# Reading side-chain replacements in a minibinder against an Ig-like protein

The target is an Ig-like domain-containing protein from Cucujiformia, or possibly one domain of it.

Target sequence: MEESYFDIIDIQAQAEIQGAPELYIRAGSLLRLVCTLKHSTEPPAFVFWFHEQRMINYDQGISVVESRSSSILHLQDADKSHNGNYTCSPSNAVPASINVHVLNATADLKSISS

Starting binder: NPLSAKAKRVGRRIFKKFAKLNEKLAKKGQEELVKAFGADFMELNQKLQREYGPPTDESLEELEEKLDEIVEKYEKLLEEKEAQ

Predicted starting complex, target first:
């Protein structure tokens, strides 16, 4: 009996974003998303970051730092326009997504008042 | 393990080709086309990963070839929108 079934399952590299599926941050803070590759033996040829399916790697205010098996997106001074779905799409792994929720301080106070 | 020189070149070309049209569509305010273009590319990349597993020279060449087709599709759609 061949071992190919288990080999197929084990070779599928997958991206993971720390904190998925949901991240809540305060307006004005740093948005930092860490995408790591799991089950990959090689670094990717590229990693795309999408916000609501639009590539953001070169957007003003965005910086992306690549390392051995990770890609880290930084965005200073987050606001409500940064709400929504972010996707890390490496060339050599199944992509991962996270939903980001930027909270206003005023909205936080109203939601917790009784 | 470092990437091969060929894989780095092909990956850089793919990234630059995608980025060029993405920026053009965004600059022209074509939000619907920007999102559709990104979605088509993400689907293509995932499909090829399922078919080939880890990237190969062949799968990266196919990804670039198919990206060229997607780019042509969206450039044509942009022209149609601007002609209206």

Every structure and binding outcome here comes from prediction, and nothing has been measured.

## 1. p.Asn1Ala and p.Asn45Tyr

The starting binder is the first reference, the best design so far. Its Asn1 grazes target residues 41–43, and its Asn45, in helix 2, hydrogen-bonds to the backbone of target Pro90. What do alanine and tyrosine do here?

Prediction: Computed binding goes down sharply, and no reliable pose emerges. Tyrosine may be too large to keep the backbone bond, though both replacements could contribute.

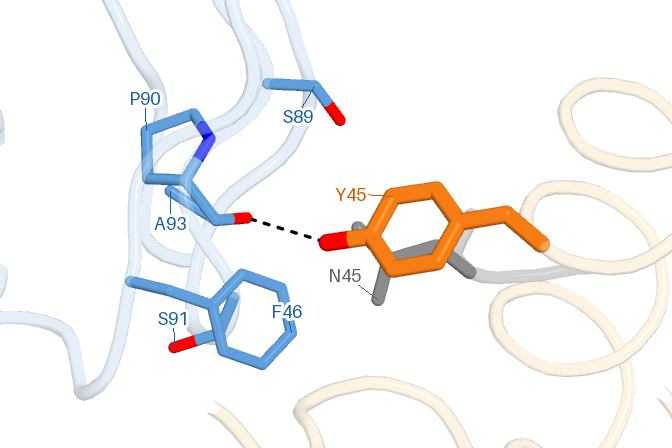
Binder p.Asn45Tyr near target Phe46, Ser89 and Pro90, with the old side chain gray, the new one orange and target residues blue. In every panel, a dashed line is a polar contact in that particular model; the text goes by what most predictions agree on, which may be fewer bonds.

## 2. p.Gly11Asn and p.Gln49Asn

Binder Gly11 skims target Ala45 and Phe46. Binder Gln49 hydrogen-bonds to the target backbone at Pro90, Ser91, Ala93 and Val94. How does asparagine fare at both positions?

Prediction: Predicted affinity decreases greatly, leaving the pose uncertain. A shorter amide at 49 may fall short of the loop, or position 11 may lack room for a side chain.

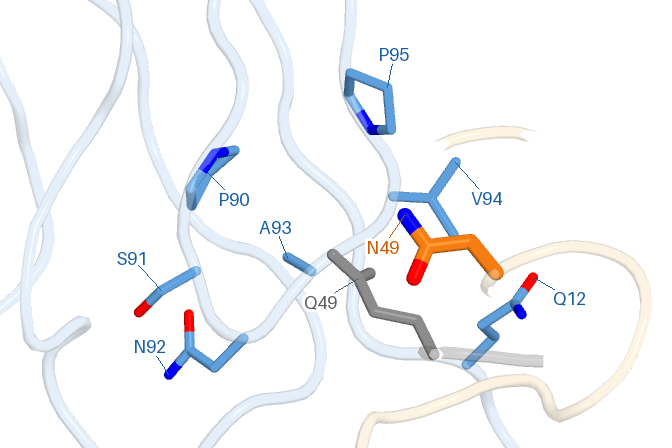
Binder p.Gln49Asn beside the target loop from Pro90 to Pro95.

## 3. p.Phe41Ile and p.Gln49Arg

Binder Phe41 lies against target Phe46 and Phe48, while Gln49 holds the Pro90–Val94 loop. What follows from shrinking one and charging the other?

Prediction: This variant is predicted to destabilize the complex severely and has no dependable pose. Arginine probably cannot copy glutamine's backbone bonds, but its effect is inseparable from isoleucine's.

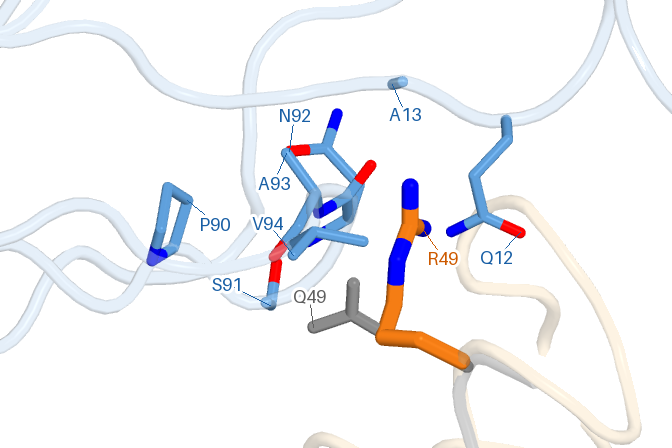
Binder p.Gln49Arg, overlaid on the reference pose, near target Pro90 to Val94.

## 4. p.Phe41Val

Now binder Phe41, with its contacts to target Phe46 and Phe48, changes alone. How does valine compare?

Prediction: Predicted affinity increases, and this variant becomes the reference. Val41 touches only Phe48, and binder Met42 leaves target Gln53. The contacts do not explain the gain, though a smaller side chain might relieve crowding.

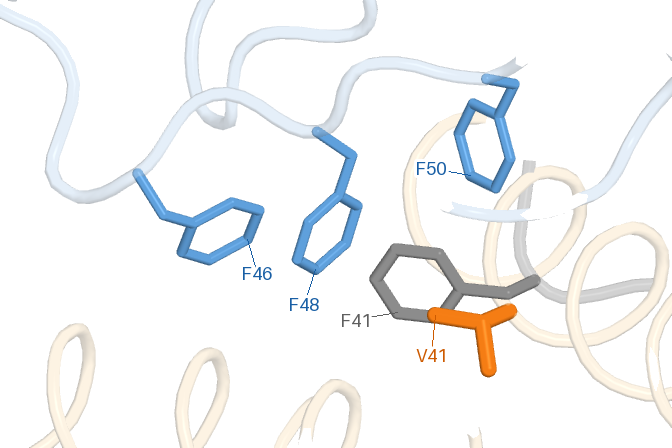
Binder p.Phe41Val with target Phe46, Phe48 and Phe50.

## 5. p.Leu3Phe and p.Leu60Phe

Binder Leu3, in the opening loop, rests on target Ala45, and Leu60, in helix 3, brushes target Phe46. What happens when both become aromatic?

Prediction: Computed binding goes down steeply. Phe3 shifts to target Glu42, Pro43 and Pro44, while Phe60 meets Ala45, Phe46 and Ser91. More contact need not mean a better fit, and either ring may strain the arrangement.

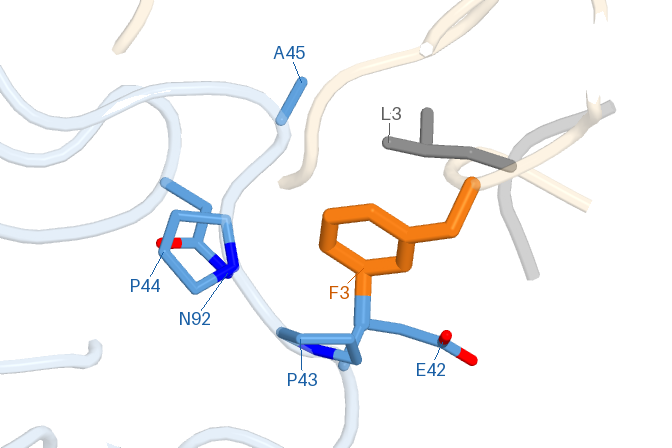
Binder p.Leu3Phe near target Glu42, Pro43, Pro44 and Ala45.

## 6. p.Asn45Tyr and p.Gln46Ile

In the reference, binder Asn45 touches target Phe46 and hydrogen-bonds to Ser89 and the Pro90 backbone. Binder Gln46 leans on target Pro95. How do two more hydrophobic residues compare?

Prediction: The pair is predicted to destabilize the complex greatly, with no trustworthy pose. Losing the Asn45 bonds is a plausible cause, although tyrosine again has company.

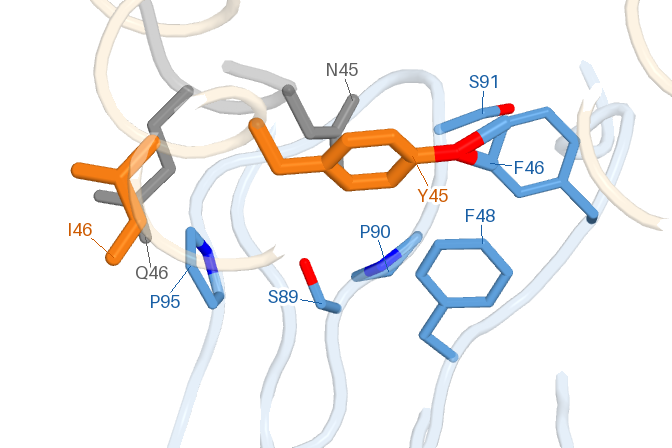
Binder p.Asn45Tyr and p.Gln46Ile with target Phe46, Ser89, Pro90 and Pro95.

## 7. p.Gln46Arg

Binder Gln46, next to target Pro95, is the only residue changed. What does a longer, positive side chain do?

Prediction: Predicted affinity decreases sharply, and the binder cannot be placed reliably. One modest contact hardly explains this, but the site may favor glutamine's shape and neutral polarity.

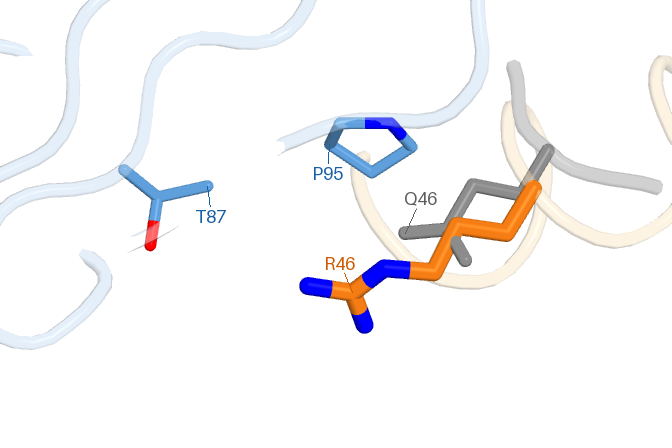
Binder p.Gln46Arg near target Thr87 and Pro95.

## 8. p.Ile14Met and p.Asn45Asp

Binder Ile14, in helix 1, contacts target Phe46, and Asn45 bonds to target Ser89 and Pro90. What comes of two replacements that roughly preserve size?

Prediction: Computed binding goes down by a wide margin, and the pose is unresolved. Aspartate lacks the amide hydrogens that a backbone carbonyl accepts, which may matter, though methionine could share responsibility.

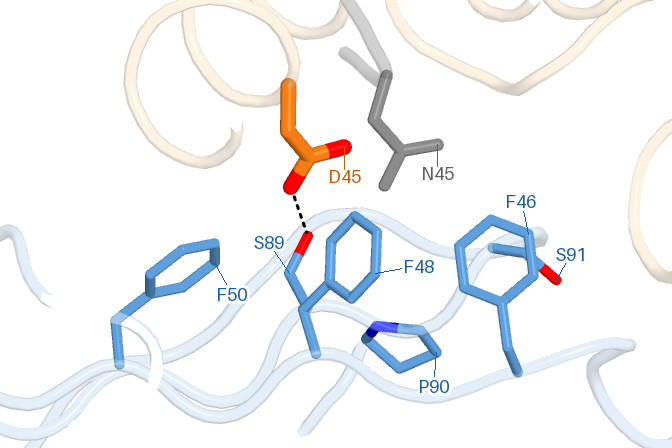
Binder p.Asn45Asp among target Phe46, Phe48, Ser89 and Pro90.

## 9. p.Leu3Glu and p.Glu31Asp

Binder Leu3 covers target Ala45, and binder Glu31 forms a salt bridge with target Arg54. What is the effect of adding one acid and shortening another?

Prediction: A large decrease in predicted affinity comes with no credible pose. Glutamate may suit the nonpolar alanine poorly, or aspartate may not reach the arginine.

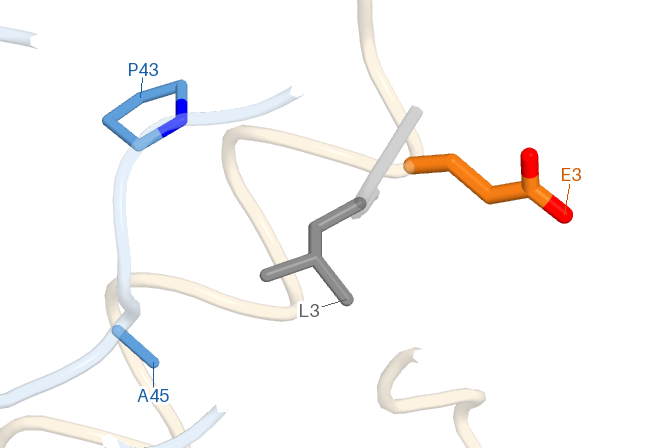
Binder p.Leu3Glu, overlaid on the reference pose, beside target Pro43 and Ala45.

## 10. p.Gly38Ser and p.Asn45Met

Binder Gly38 lightly contacts target Phe50 and Gln53, while Asn45 bonds to target Ser89 and Pro90. How do serine and methionine fit?

Prediction: Together they are predicted to destabilize the complex strongly, and no firm pose results. Methionine cannot reproduce the amide's bonds, and serine might crowd the space that glycine leaves.

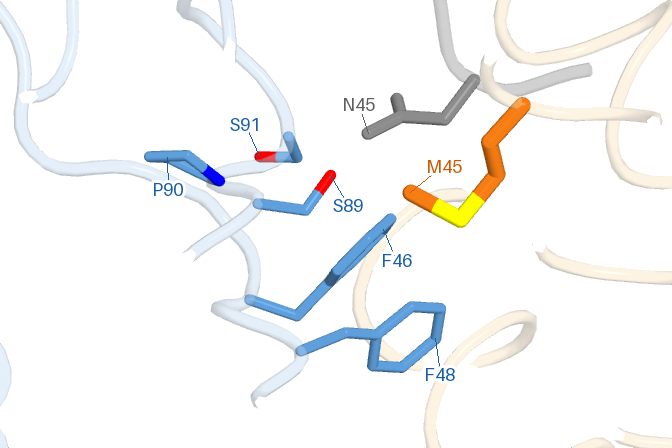
Binder p.Asn45Met with target Phe46, Phe48, Ser89 and Pro90.

## 11. p.Asn22Gln and p.Pro54Glu

Binder Asn22, in helix 1, touches target Met55 and hydrogen-bonds to its backbone. Binder Pro54, in a loop, has no lasting target contact. What do a longer amide and an acid bring?

Prediction: Computed binding goes up, and both replacements enter the reference. Gln22 keeps the backbone bond and reaches target Arg54, while Glu54 hydrogen-bonds to target Thr41 and touches Glu42. Elsewhere, binder Asn45 trades target Phe46 for Phe48 and adds a bond to the Ser89 backbone. Either replacement could account for the gain.

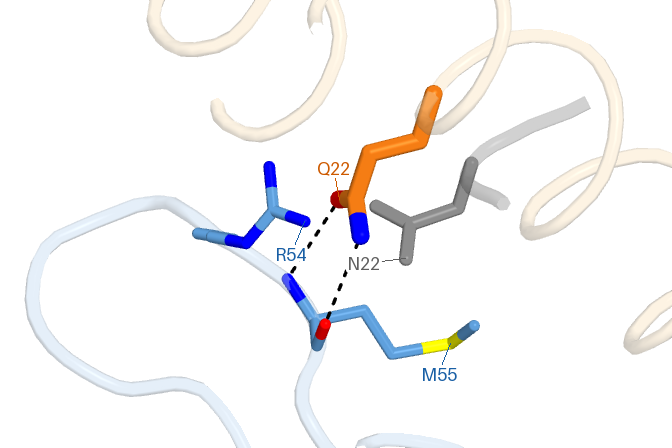
Binder p.Asn22Gln beside target Arg54 and Met55.

## 12. p.Ala39Val

Binder Ala39, in helix 2, just reaches target Gln53. What does a branched side chain change?

Prediction: Predicted affinity is essentially unchanged, so the reference stays. Val39 and binder Lys35 now lie against Gln53, while binder Met42 loses target Thr87. These shifts may cancel out.

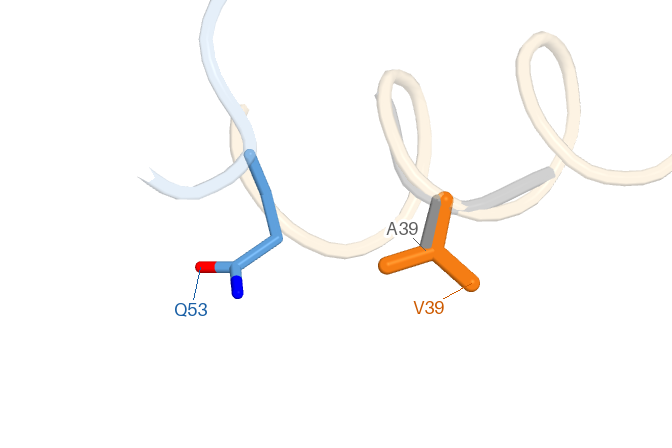
Binder p.Ala39Val next to target Gln53.

## 13. p.Gln22Arg

Binder Gln22 contacts target Arg54 and Met55 and bonds to the Met55 backbone. How does arginine behave in its place?

Prediction: Computed binding goes down heavily, without a convincing pose. Arginine may be too long for the bond that both amides make, and target Arg54 could repel it.

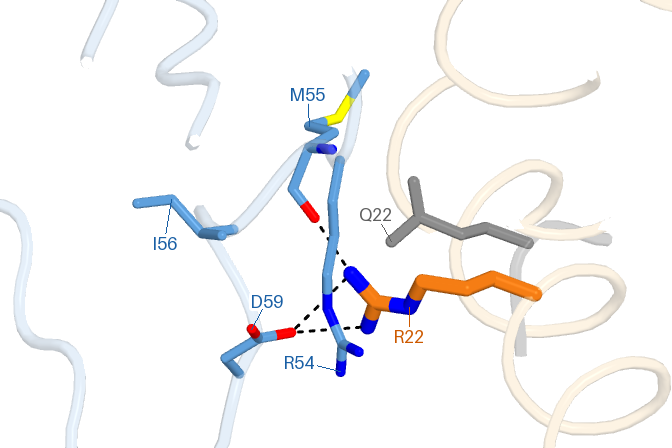
Binder p.Gln22Arg near target Arg54, Met55, Ile56 and Asp59.

## 14. p.Gln46Phe and p.Gly53Leu

Binder Gln46 sits against target Pro95, and binder Gly53, in a loop, grazes target Ser91 and Asn92. What does hydrophobic bulk do at these sites?

Prediction: Predicted affinity decreases markedly. The new phenylalanine keeps Pro95, but Leu53 only brushes target Ile11. Binder Leu3 and Leu60 lose target Ala45, and binder Pro55 loses target Asn92. Either replacement may have shifted this end of the binder.

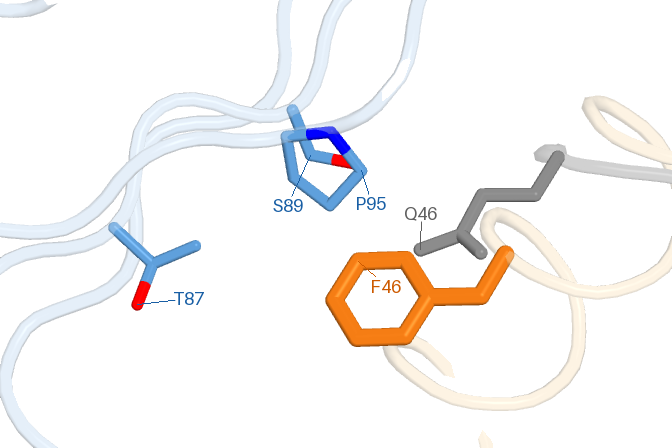
Binder p.Gln46Phe with target Thr87, Ser89 and Pro95.

## 15. p.Phe15Met and p.Ala39Lys

Binder Phe15, in helix 1, nestles among target Phe46, Phe48, Met55, Asn57 and Tyr58. Binder Ala39 scarcely meets target Gln53. How do two flexible side chains compare?

Prediction: This variant is predicted to stabilize the complex and becomes the reference. Met15 keeps the ring's partners, and Lys39 lies along Gln53. Binder Ile14 gains target Phe46 and Phe48, and Asn45 regains Phe46. Methionine may let its neighbors settle closer, though lysine's share is unknown.

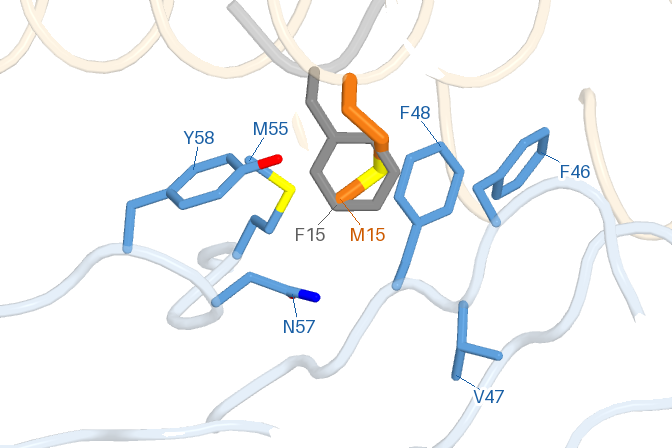
Binder p.Phe15Met among target Phe46, Phe48, Met55, Asn57 and Tyr58.

## 16. p.Gly11Lys and p.Gln22Tyr

Binder Gly11 passes close to target Ala45 and Phe46, and Gln22 bonds to the target Met55 backbone. What happens when both grow?

Prediction: Computed binding goes down drastically, and the pose is in doubt. Lysine may not fit the gap, or tyrosine may forfeit the backbone bond.

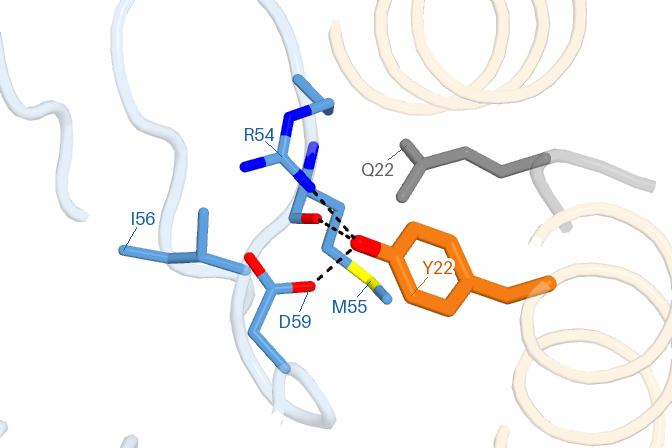
Binder p.Gln22Tyr near target Arg54, Met55, Ile56 and Asp59.

## 17. p.Ala7Gly and p.Met15Phe

Binder Ala7 skims target Ala45, while Met15 fills the patch around target Phe48 and Tyr58. What follows from removing a methyl group and restoring the ring?

Prediction: Predicted affinity decreases greatly. Phe15 has methionine's partners, but Gly7 makes no steady contact. Binder Ile14 loses target Phe46 and Phe48, and Gln49 loses its bond to target Pro90. The ring may displace Ile14, but earlier references tolerate it, so glycine may also matter by loosening helix 1.

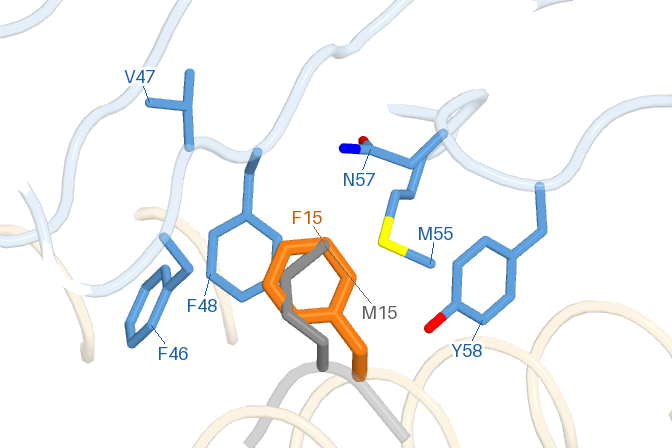
Binder p.Met15Phe with target Phe46, Phe48, Met55 and Tyr58.

## What the target wants from a binder

The best design is variant 15, which carries p.Phe15Met, p.Asn22Gln, p.Ala39Lys, p.Phe41Val and p.Pro54Glu. Its modelled interface is confident, and its predicted affinity is far above that of the starting binder.

Final binder: NPLSAKAKRVGRRIMKKFAKLQEKLAKKGQEELVKAFGKDVMELNQKLQREYGEPTDESLEELEEKLDEIVEKYEKLLEEKEAQ

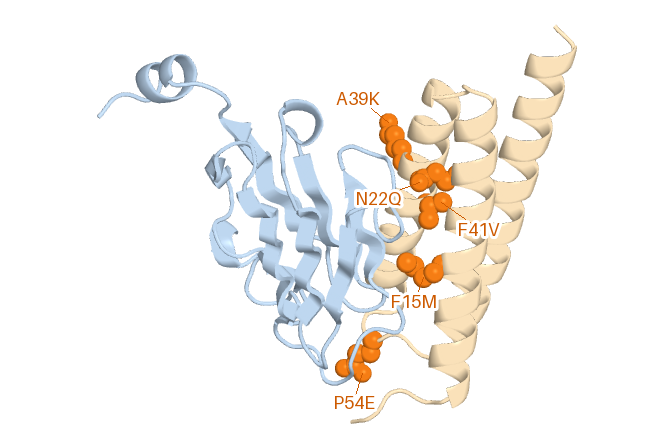
The final complex, with the target pale blue, the binder pale orange and side chains that differ from the start as orange spheres.

The predictions favor nonpolar cover for target Phe46, Phe48, Phe50, Met55 and Tyr58, supplied by binder Ile14, Met15, Phe18, Ala19, Val41, Met42 and Leu63. Bigger is not always better here: valine beats phenylalanine at binder position 41, the only gain traced to a single replacement. Binder Leu3 and Leu60 cover target Ala45.

Around this patch, the predictions favor neutral amides. Binder Gln22 bonds to the target Met55 backbone, Asn45 to Ser89 and Pro90, and Gln49 to the Pro90–Val94 loop, while Gln46 rests on Pro95. Binder position 39 is more permissive, accepting alanine, valine or lysine.

The predictions argue against arginine at binder positions 22 and 46, each tested alone. Evidence from paired replacements also cautions against changing binder Asn45, Gln49 or Leu3, or adding side chains at binder glycines 11, 38 and 53.